# Substitutions in a nanobody against a Streptomyces acyl carrier protein

The nanobody covers a largely helical face of a Streptomyces acyl carrier protein, where aliphatic and aromatic side chains lie among polar and acidic ones. All structures and binding outcomes here are computed, not measured.

Target: MEQNEILENILEFLAKMPGWRGEVTADTQVLDTGQLDSLGIITLMSYIEDSLKVSIPESEFRFERFSTPRSIADLVQENSDGPVVA

Starting nanobody: QVQLVESGGGSVQAGGSLRLSCAASGSSDSHDTVGWYRQAPGKQRELVAAIEDDGRTYYADFVKGRFTISRDNAKNTVYLQMNSLKPEDTAVYYCKALDLVDDDDQVFLSYWGQGTQVTVSS

Backbone model:
Amino acid sequence: MEQNEILENILEFLAKMPGWRGEVTADTQVLDTGQLDSLGIITLMSYIEDSLKVSIPESEFRFERFSTPRSIADLVQENSDGPVVA
Amino acid sequence: QVQLVESGGGSVQAGGSLRLSCAASGSSDSHDTVGWYRQAPGKQRELVAAIEDDGRTYYADFVKGRFTISRDNAKNTVYLQMNSLKPEDTAVYYCKALDLVDDDDQVFLSYWGQGTQVTVSS
């Protein structure tokens, strides 16, 4: 799955999240603004695993990896079975 | 030395009820979010329900109002009340805690329980 496609899926998920307020773009600082909290992260990770079929190792759970939708998409792509593992 | 211990699993007939407990030990503070997950043999682990420390909740669509997540902060325990159980609910149920630490390291801390088996016979 291409990064652009992953990013679009993440943006759509975030915008549809119950209680989501404000606009969201690829570079929105979702952690700093508090738009994405711990409940949001758990539901997002469930979405990534169930719908995008990507498993994110616990070692990747760092603020900078989740700071923007773009960084989240990069994290998902890095852990995707679709790209070449090498 | 934080540990999450699940309990309350077992075998029950379809239509029955079980209450799962997730007790945190080795921690003086409430966890930011606690979620219940399940994994049936040969299937991916999936989120069932989650609860924030402010009481906000999330339920997966397949729950359909049959399960209720709650927390007792005085006991540092999160519960999953499962009613109207179906054979499809058969799985190992795990609790997970996720804490956001916004200090110098800015990290997430996550903890998993060992799991408790739920078996629903038709």

Numbering is sequential along each chain, without an antibody scheme. Substitutions are all in the binder, and each variant is compared with its parent, the best design so far.

## Y58L+F108H+S110L

Binder Tyr58 rests on target Thr43, Phe108 lies among target Ile41, Phe61, Arg62, Phe63 and Phe66, and Ser110 hydrogen-bonds to target Glu58. Predicted affinity after these substitutions stands below the parent's. The pose shifts: Leu58 meets target Pro18 and Leu39, while His108 and Leu110 find no lasting partner. Vacating the aromatic patch may contribute, though no substitution is isolated.

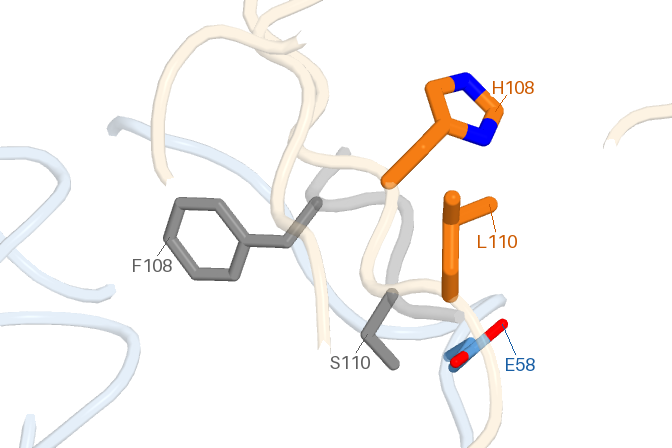
F108H and S110L near target Glu58, with the old binder laid onto the new pose; old side chains are gray, new ones orange and target residues blue. The close-ups each come from a single predicted structure, whose polar contacts are dashed; some don't hold up in repeat predictions, and the text doesn't count them.

## D32R+E52L+L98W

Binder Asp32 grazes target Ser38, Glu52 hydrogen-bonds to Ser38 and the Leu39 backbone, and Leu98 contacts Ser38, Ile41 and Ile42. With these substitutions, the predicted hold on the target loosens sharply. The variant cannot be placed reliably, so crowding by the larger arginine and tryptophan is only a conjecture.

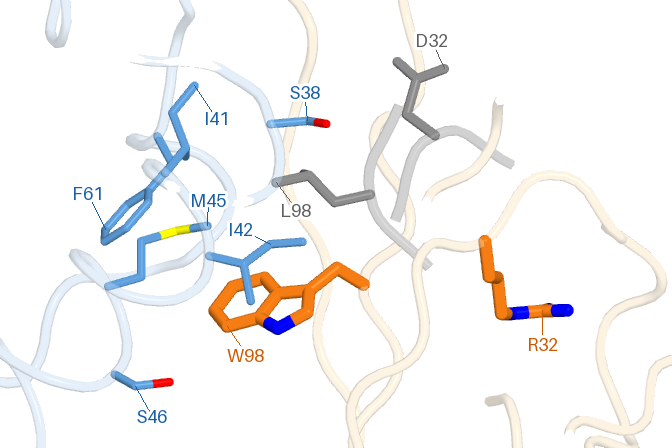
L98W and D32R with target Ser38, Ile41, Ile42 and Met45.

## T33A+Y58D+F108P

Binder Thr33 hydrogen-bonds to target Ser38 and the Leu39 backbone and touches Ile42; Tyr58 meets target Thr43, and Phe108 occupies the aromatic patch. Grafting these substitutions onto the parent loosens its modelled grip. Asp58 still reaches Thr43, but Ala33 retains only Ser38, and Pro108 merely skims Phe61 and Arg62. Binder Leu109 moves onto the patch, apparently without making up the losses.

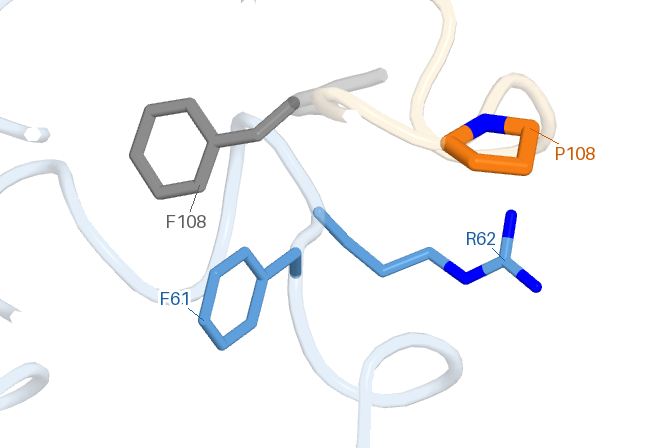
F108P near target Phe61 and Arg62, with the old binder laid onto the new pose.

## L98G

Binder Leu98 sits against target Ser38, Ile41 and Ile42. If we introduce L98G, predicted binding stays about the same. Gly98 hardly reaches Ser38, and binder Thr33 loses its hydrogen bonds. New ones, from binder Asp32 and Leu100 to target Ser38 and from Val107 to target Phe61, may compensate. The parent is kept.

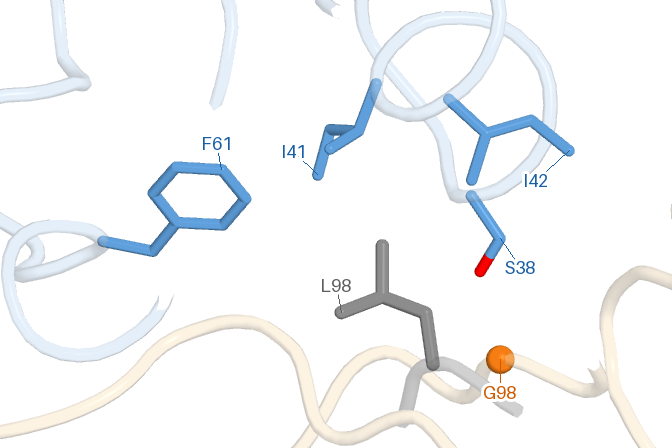
L98G with target Ser38, Ile41, Ile42 and Phe61.

## F108Q

Binder Phe108 contacts target Ile41, Phe61, Arg62, Phe63 and Phe66. The model gives impaired binding for F108Q. Gln108 only brushes Arg62, and binder Leu100 and Gln106 lose contacts with target Phe63. A polar amide probably cannot replace the ring in this hydrophobic patch, and the surrounding CDR3 loop seems to suffer too.

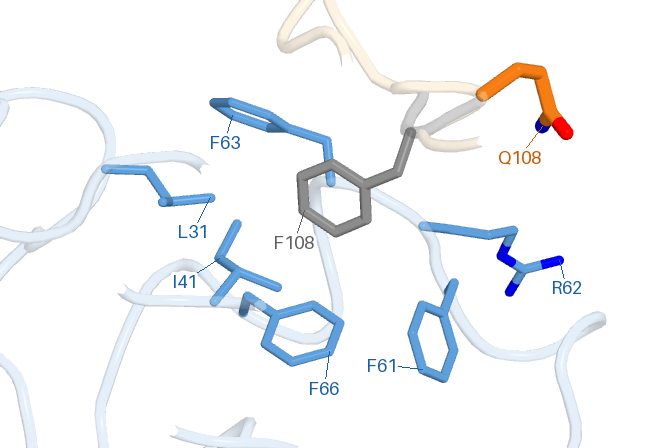
F108Q with target Ile41, Phe61, Arg62, Phe63 and Phe66.

## E52D+L98P+Q106L

Binder Glu52 hydrogen-bonds to target Ser38 and Leu39, Leu98 contacts Ser38, Ile41 and Ile42, and Gln106 pairs its backbone with target Phe63. Predicted affinity after these substitutions is roughly level with that of the parent, which is retained. Asp52 loses the hydrogen bonds and stays near the like-charged target Asp37, Pro98 keeps only Ile42, and Leu106 makes glancing contacts. The contacts do not explain why these losses cost so little.

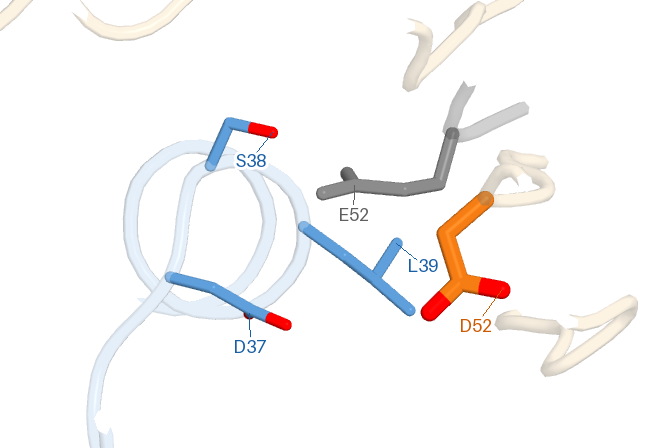
E52D with target Asp37, Ser38 and Leu39.

## L100I+Q106W+F108Y

Binder Leu100 touches target Asp37, Ser38, Ile41 and Phe63, Gln106 lies along Phe63, and Phe108 fills the aromatic patch. With these substitutions, the computed hold loosens. Trp106 extends to target Leu31 and Ile41, but Ile100 keeps only Ser38 and Tyr108 only Phe61. The indole may compete for space with residue 108, or the added hydroxyl may suit the patch poorly.

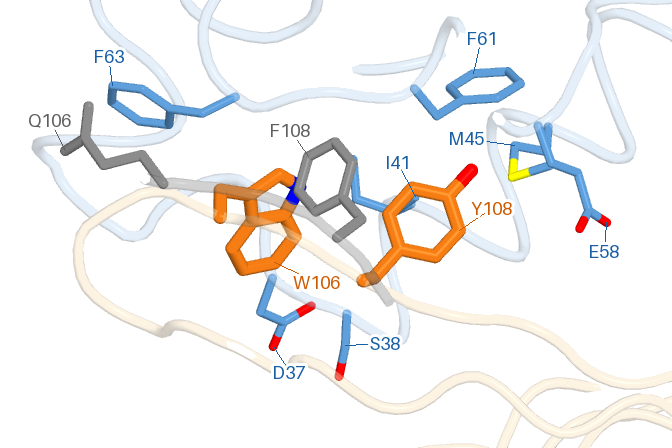
F108Y and Q106W with target Ile41, Phe61 and Phe63.

## T33I

Binder Thr33 nestles against target Ser38, Leu39 and Ile42, hydrogen-bonding to the first two. Grafting T33I onto the parent greatly loosens its predicted grip, and no trustworthy pose emerges. Isoleucine removes the hydroxyl and adds bulk. Since the L98G variant tolerates losing these hydrogen bonds, crowding is a plausible part of the cause.

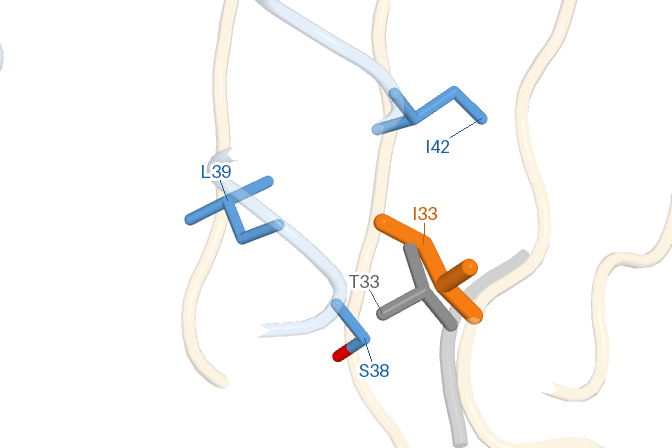
T33I with target Ser38, Leu39 and Ile42.

## S110F

Binder Ser110 hydrogen-bonds to target Glu58. If we introduce S110F, the prediction is tighter binding. Phe110 lies against target Met45, Glu58 and Phe61, suggesting that covering this nonpolar surface is worth more than an exposed hydrogen bond. This variant becomes the parent.

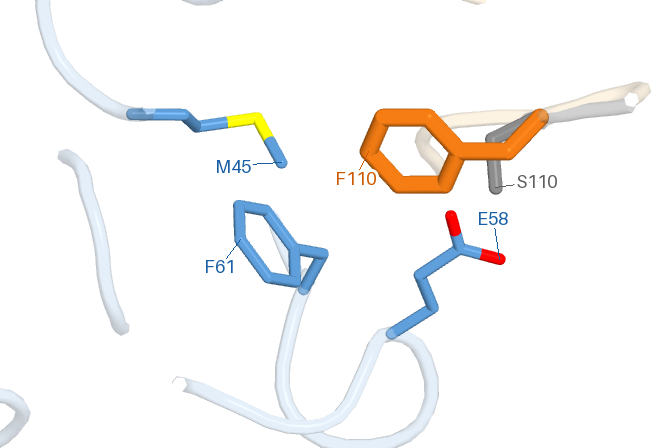
S110F with target Met45, Glu58 and Phe61.

## F108W

Binder Phe108 sits in the patch formed by target Ile41, Phe61, Arg62, Phe63 and Phe66. Model output for F108W indicates impaired binding. Trp108 keeps these partners, reaches Leu31, and hydrogen-bonds to Ser38 and the Phe61 backbone. However, binder Thr33 and Glu52 lose their bonds to target Ser38, and Leu47 leaves target Ile42. The larger ring may fit only by disturbing the rest of the interface.

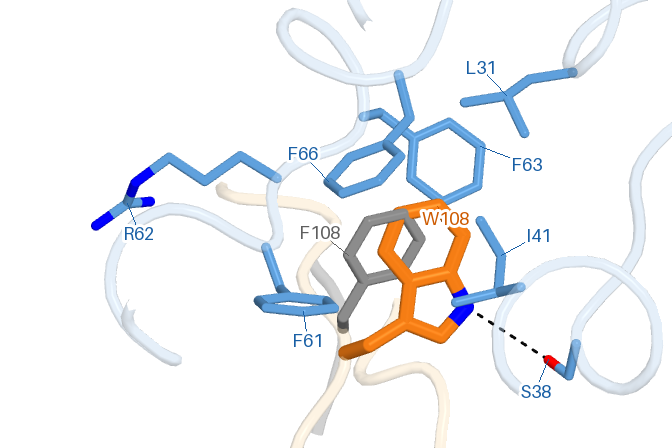
F108W with target Leu31, Ser38, Ile41, Phe61 and Phe63.

## D53L+L100M+Q106K

Binder Asp53 has no regular partner, Leu100 now touches target Ser38 and Phe63, and Gln106 touches Phe63. Predicted affinity after these substitutions stands above the parent's. Leu53 remains out of contact, Met100 adds target Asp37, and the backbones of Lys106 and Phe108 bond to target Phe63 and Phe61, respectively. Better loop seating and less negative charge against an acidic target may both help, though credit cannot be divided. All three substitutions are carried forward.

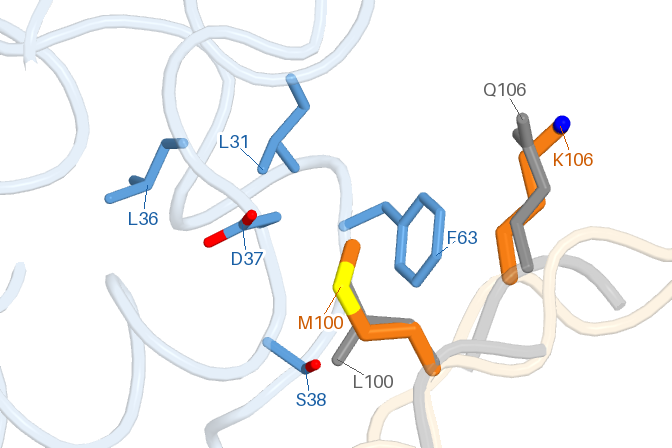
L100M and Q106K with target Asp37, Ser38 and Phe63.

## D102R

Binder Asp102 rests against target Phe63. With D102R, the predicted hold is essentially unchanged. Arg102 keeps that contact, while binder Phe108 loses its backbone bond to target Phe61. Charge at this position seems to matter little, and the parent stays.

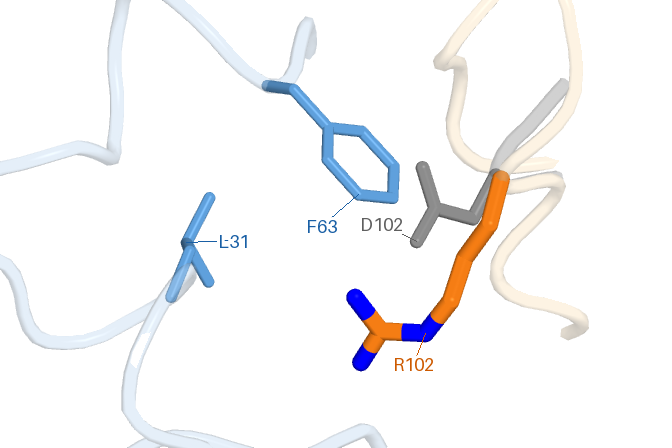
D102R with target Leu31 and Phe63.

## D54G+D105E+F110V

Binder Asp54 and Asp105 make no lasting contact, while Phe110 covers target Met45, Glu58 and Phe61. Grafting these substitutions onto the parent improves its modelled grip. Gly54 stays clear, Glu105 skims target Arg62, and Val110 keeps Phe61. Binder Lys96 and Leu98 gain target Ile42 and Met45, respectively, although the polar links from Lys96 and Trp112 to target Glu58 and from Glu52 to Ser38 disappear. Valine may allow closer nonpolar packing, but its effect is not isolated. This variant is the new parent.

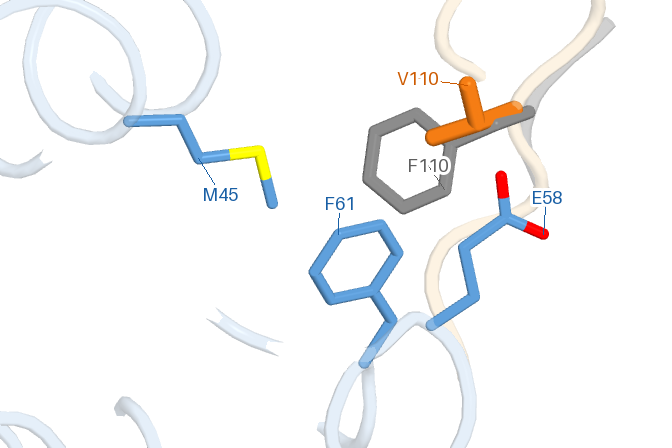
F110V with target Met45, Glu58 and Phe61.

## E52P+L98K+F108Y

Binder Glu52 touches target Leu39, Leu98 contacts Ser38, Ile41, Ile42 and Met45, and Phe108 fills the aromatic patch, now reaching Leu31. If we introduce these substitutions, we see far looser predicted binding. The model finds no dependable placement. A lysine charge on nonpolar surface, a proline constraining CDR2 and the tyrosine hydroxyl are all possible causes.

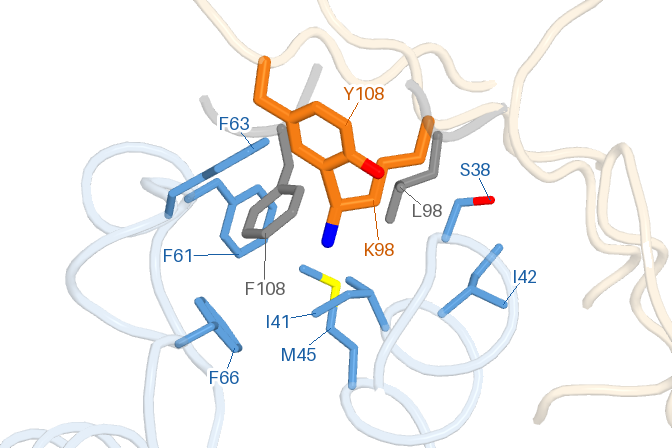
F108Y and L98K near target Ile41, Ile42, Met45 and Phe61, with the variant laid onto the earlier design's pose.

## R56S+M100L+F108L

Binder Arg56 forms a salt bridge with target Asp37 and touches Leu39, Met100 meets Asp37, Ser38 and Phe63, and Phe108 occupies the patch. The model predicts impaired binding for this combination. Ser56 loses the salt bridge, while Leu100 adds target Ile41. Leu108 keeps most of the patch but loses Leu31 and the backbone bond to Phe61. Either the missing charge pair or the smaller side chain at 108 could be responsible.

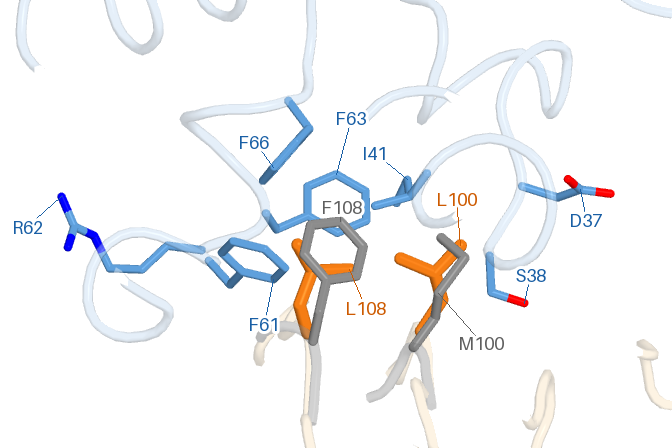
F108L and M100L with target Ile41, Phe61, Phe63 and Phe66.

## M100L+V101D+F108P

Binder Met100 contacts target Asp37, Ser38 and Phe63, Val101 grazes Phe63, and Phe108 spans the patch. Predicted affinity after these substitutions falls far below the parent's. Pro108 retains only Phe61, and binder residues 100 to 102 all leave target Phe63. Proline lacks both the aromatic ring and a backbone NH, which probably helps unseat the loop.

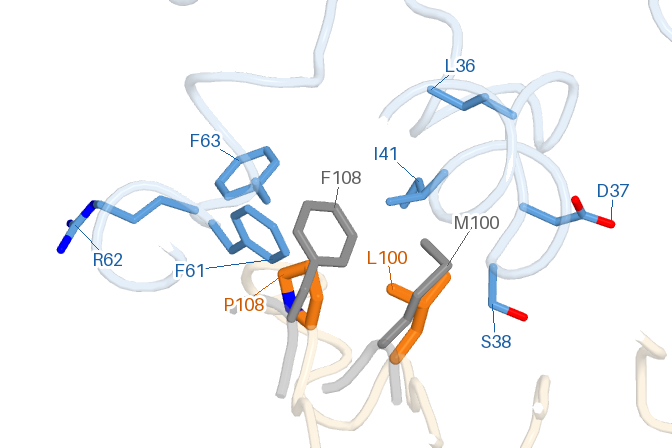
F108P and M100L with target Ile41, Phe61, Arg62 and Phe63.

## R56N+Y58S+V110A

Binder Arg56 pairs with target Asp37, Tyr58 rests on target Thr43, and Val110 meets target Phe61. With these substitutions, the expected hold loosens. The shorter side chains make only faint contacts, and the Asp37 salt bridge is gone. Binder Lys96 and Trp112 regain their links to target Glu58, which apparently do not offset the losses.

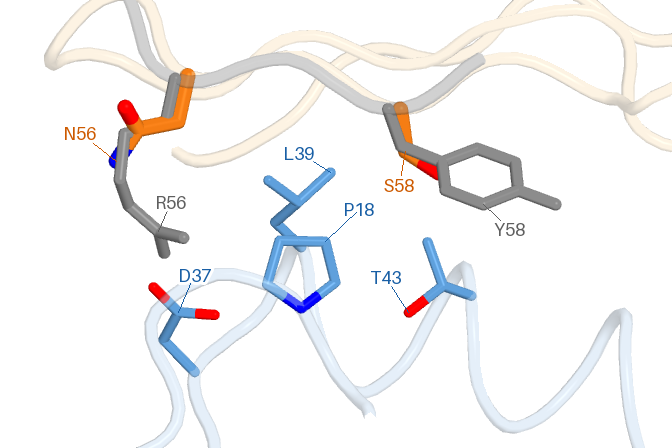
R56N and Y58S with target Pro18, Asp37, Leu39 and Thr43.

## T33A+D102Y+F108P

Binder Thr33 hydrogen-bonds to target Ser38 and Leu39, Asp102 touches target Phe63, and Phe108 fills the patch. Grafting these substitutions onto the parent severely loosens its predicted grip. Ala33 touches Ser38 and Ile42 without hydrogen bonds, Tyr102 is disengaged, and Pro108 keeps only Phe61. Binder Leu98 also loses most of its partners. New framework hydrogen bonds to target Ser46 and Asp50 seem a poor exchange for this packing.

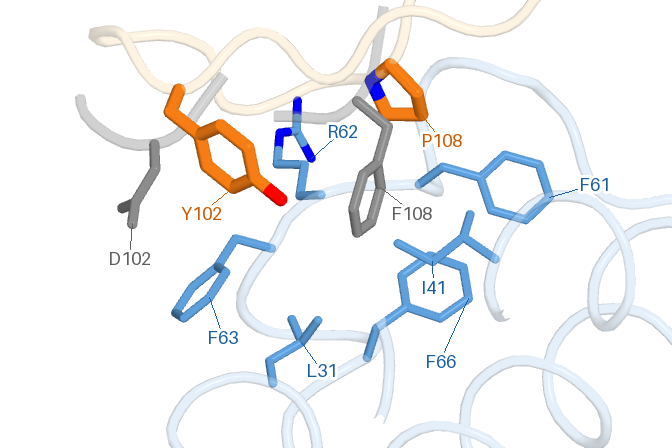
F108P and D102Y with target Leu31, Ile41, Phe61 and Phe63.

## The final design and the target's preferences

The best design carries D53L+D54G+L100M+D105E+Q106K+S110V. It is predicted to bind far better than the starting nanobody, with a confidently modelled interface.

Final nanobody: QVQLVESGGGSVQAGGSLRLSCAASGSSDSHDTVGWYRQAPGKQRELVAAIELGGRTYYADFVKGRFTISRDNAKNTVYLQMNSLKPEDTAVYYCKALDMVDDDEKVFLVYWGQGTQVTVSS

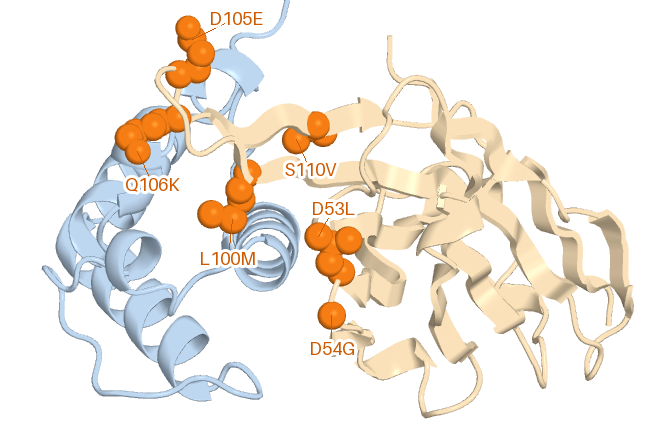
The final complex, with the target pale blue, the binder pale orange and side chains that differ from the start as orange spheres.

The predictions favor phenylalanine at binder position 108, set among target Leu31, Ile41, Phe61, Arg62, Phe63 and Phe66, with backbone bonds from binder residues 106 and 108 holding the loop alongside. Every variant replacing it fares worse, including the single substitutions to glutamine and tryptophan. They also favor a small threonine at binder position 33, against target Ser38 and Leu39, and a hydrophobic residue at 110 that reaches target Phe61.

With less certainty, because the evidence comes from combined substitutions, they favor binder Arg56 opposite target Asp37, Tyr58 on target Thr43, Met100 and Lys106 beside target Phe63, and fewer acidic residues in CDR2. Binder position 98 tolerates smaller residues and 102 a charge reversal, while polar links to target Glu58 appear dispensable. The predictions argue against added bulk at 33, a polar residue or proline at 108 and, tentatively, tryptophan or lysine at 98.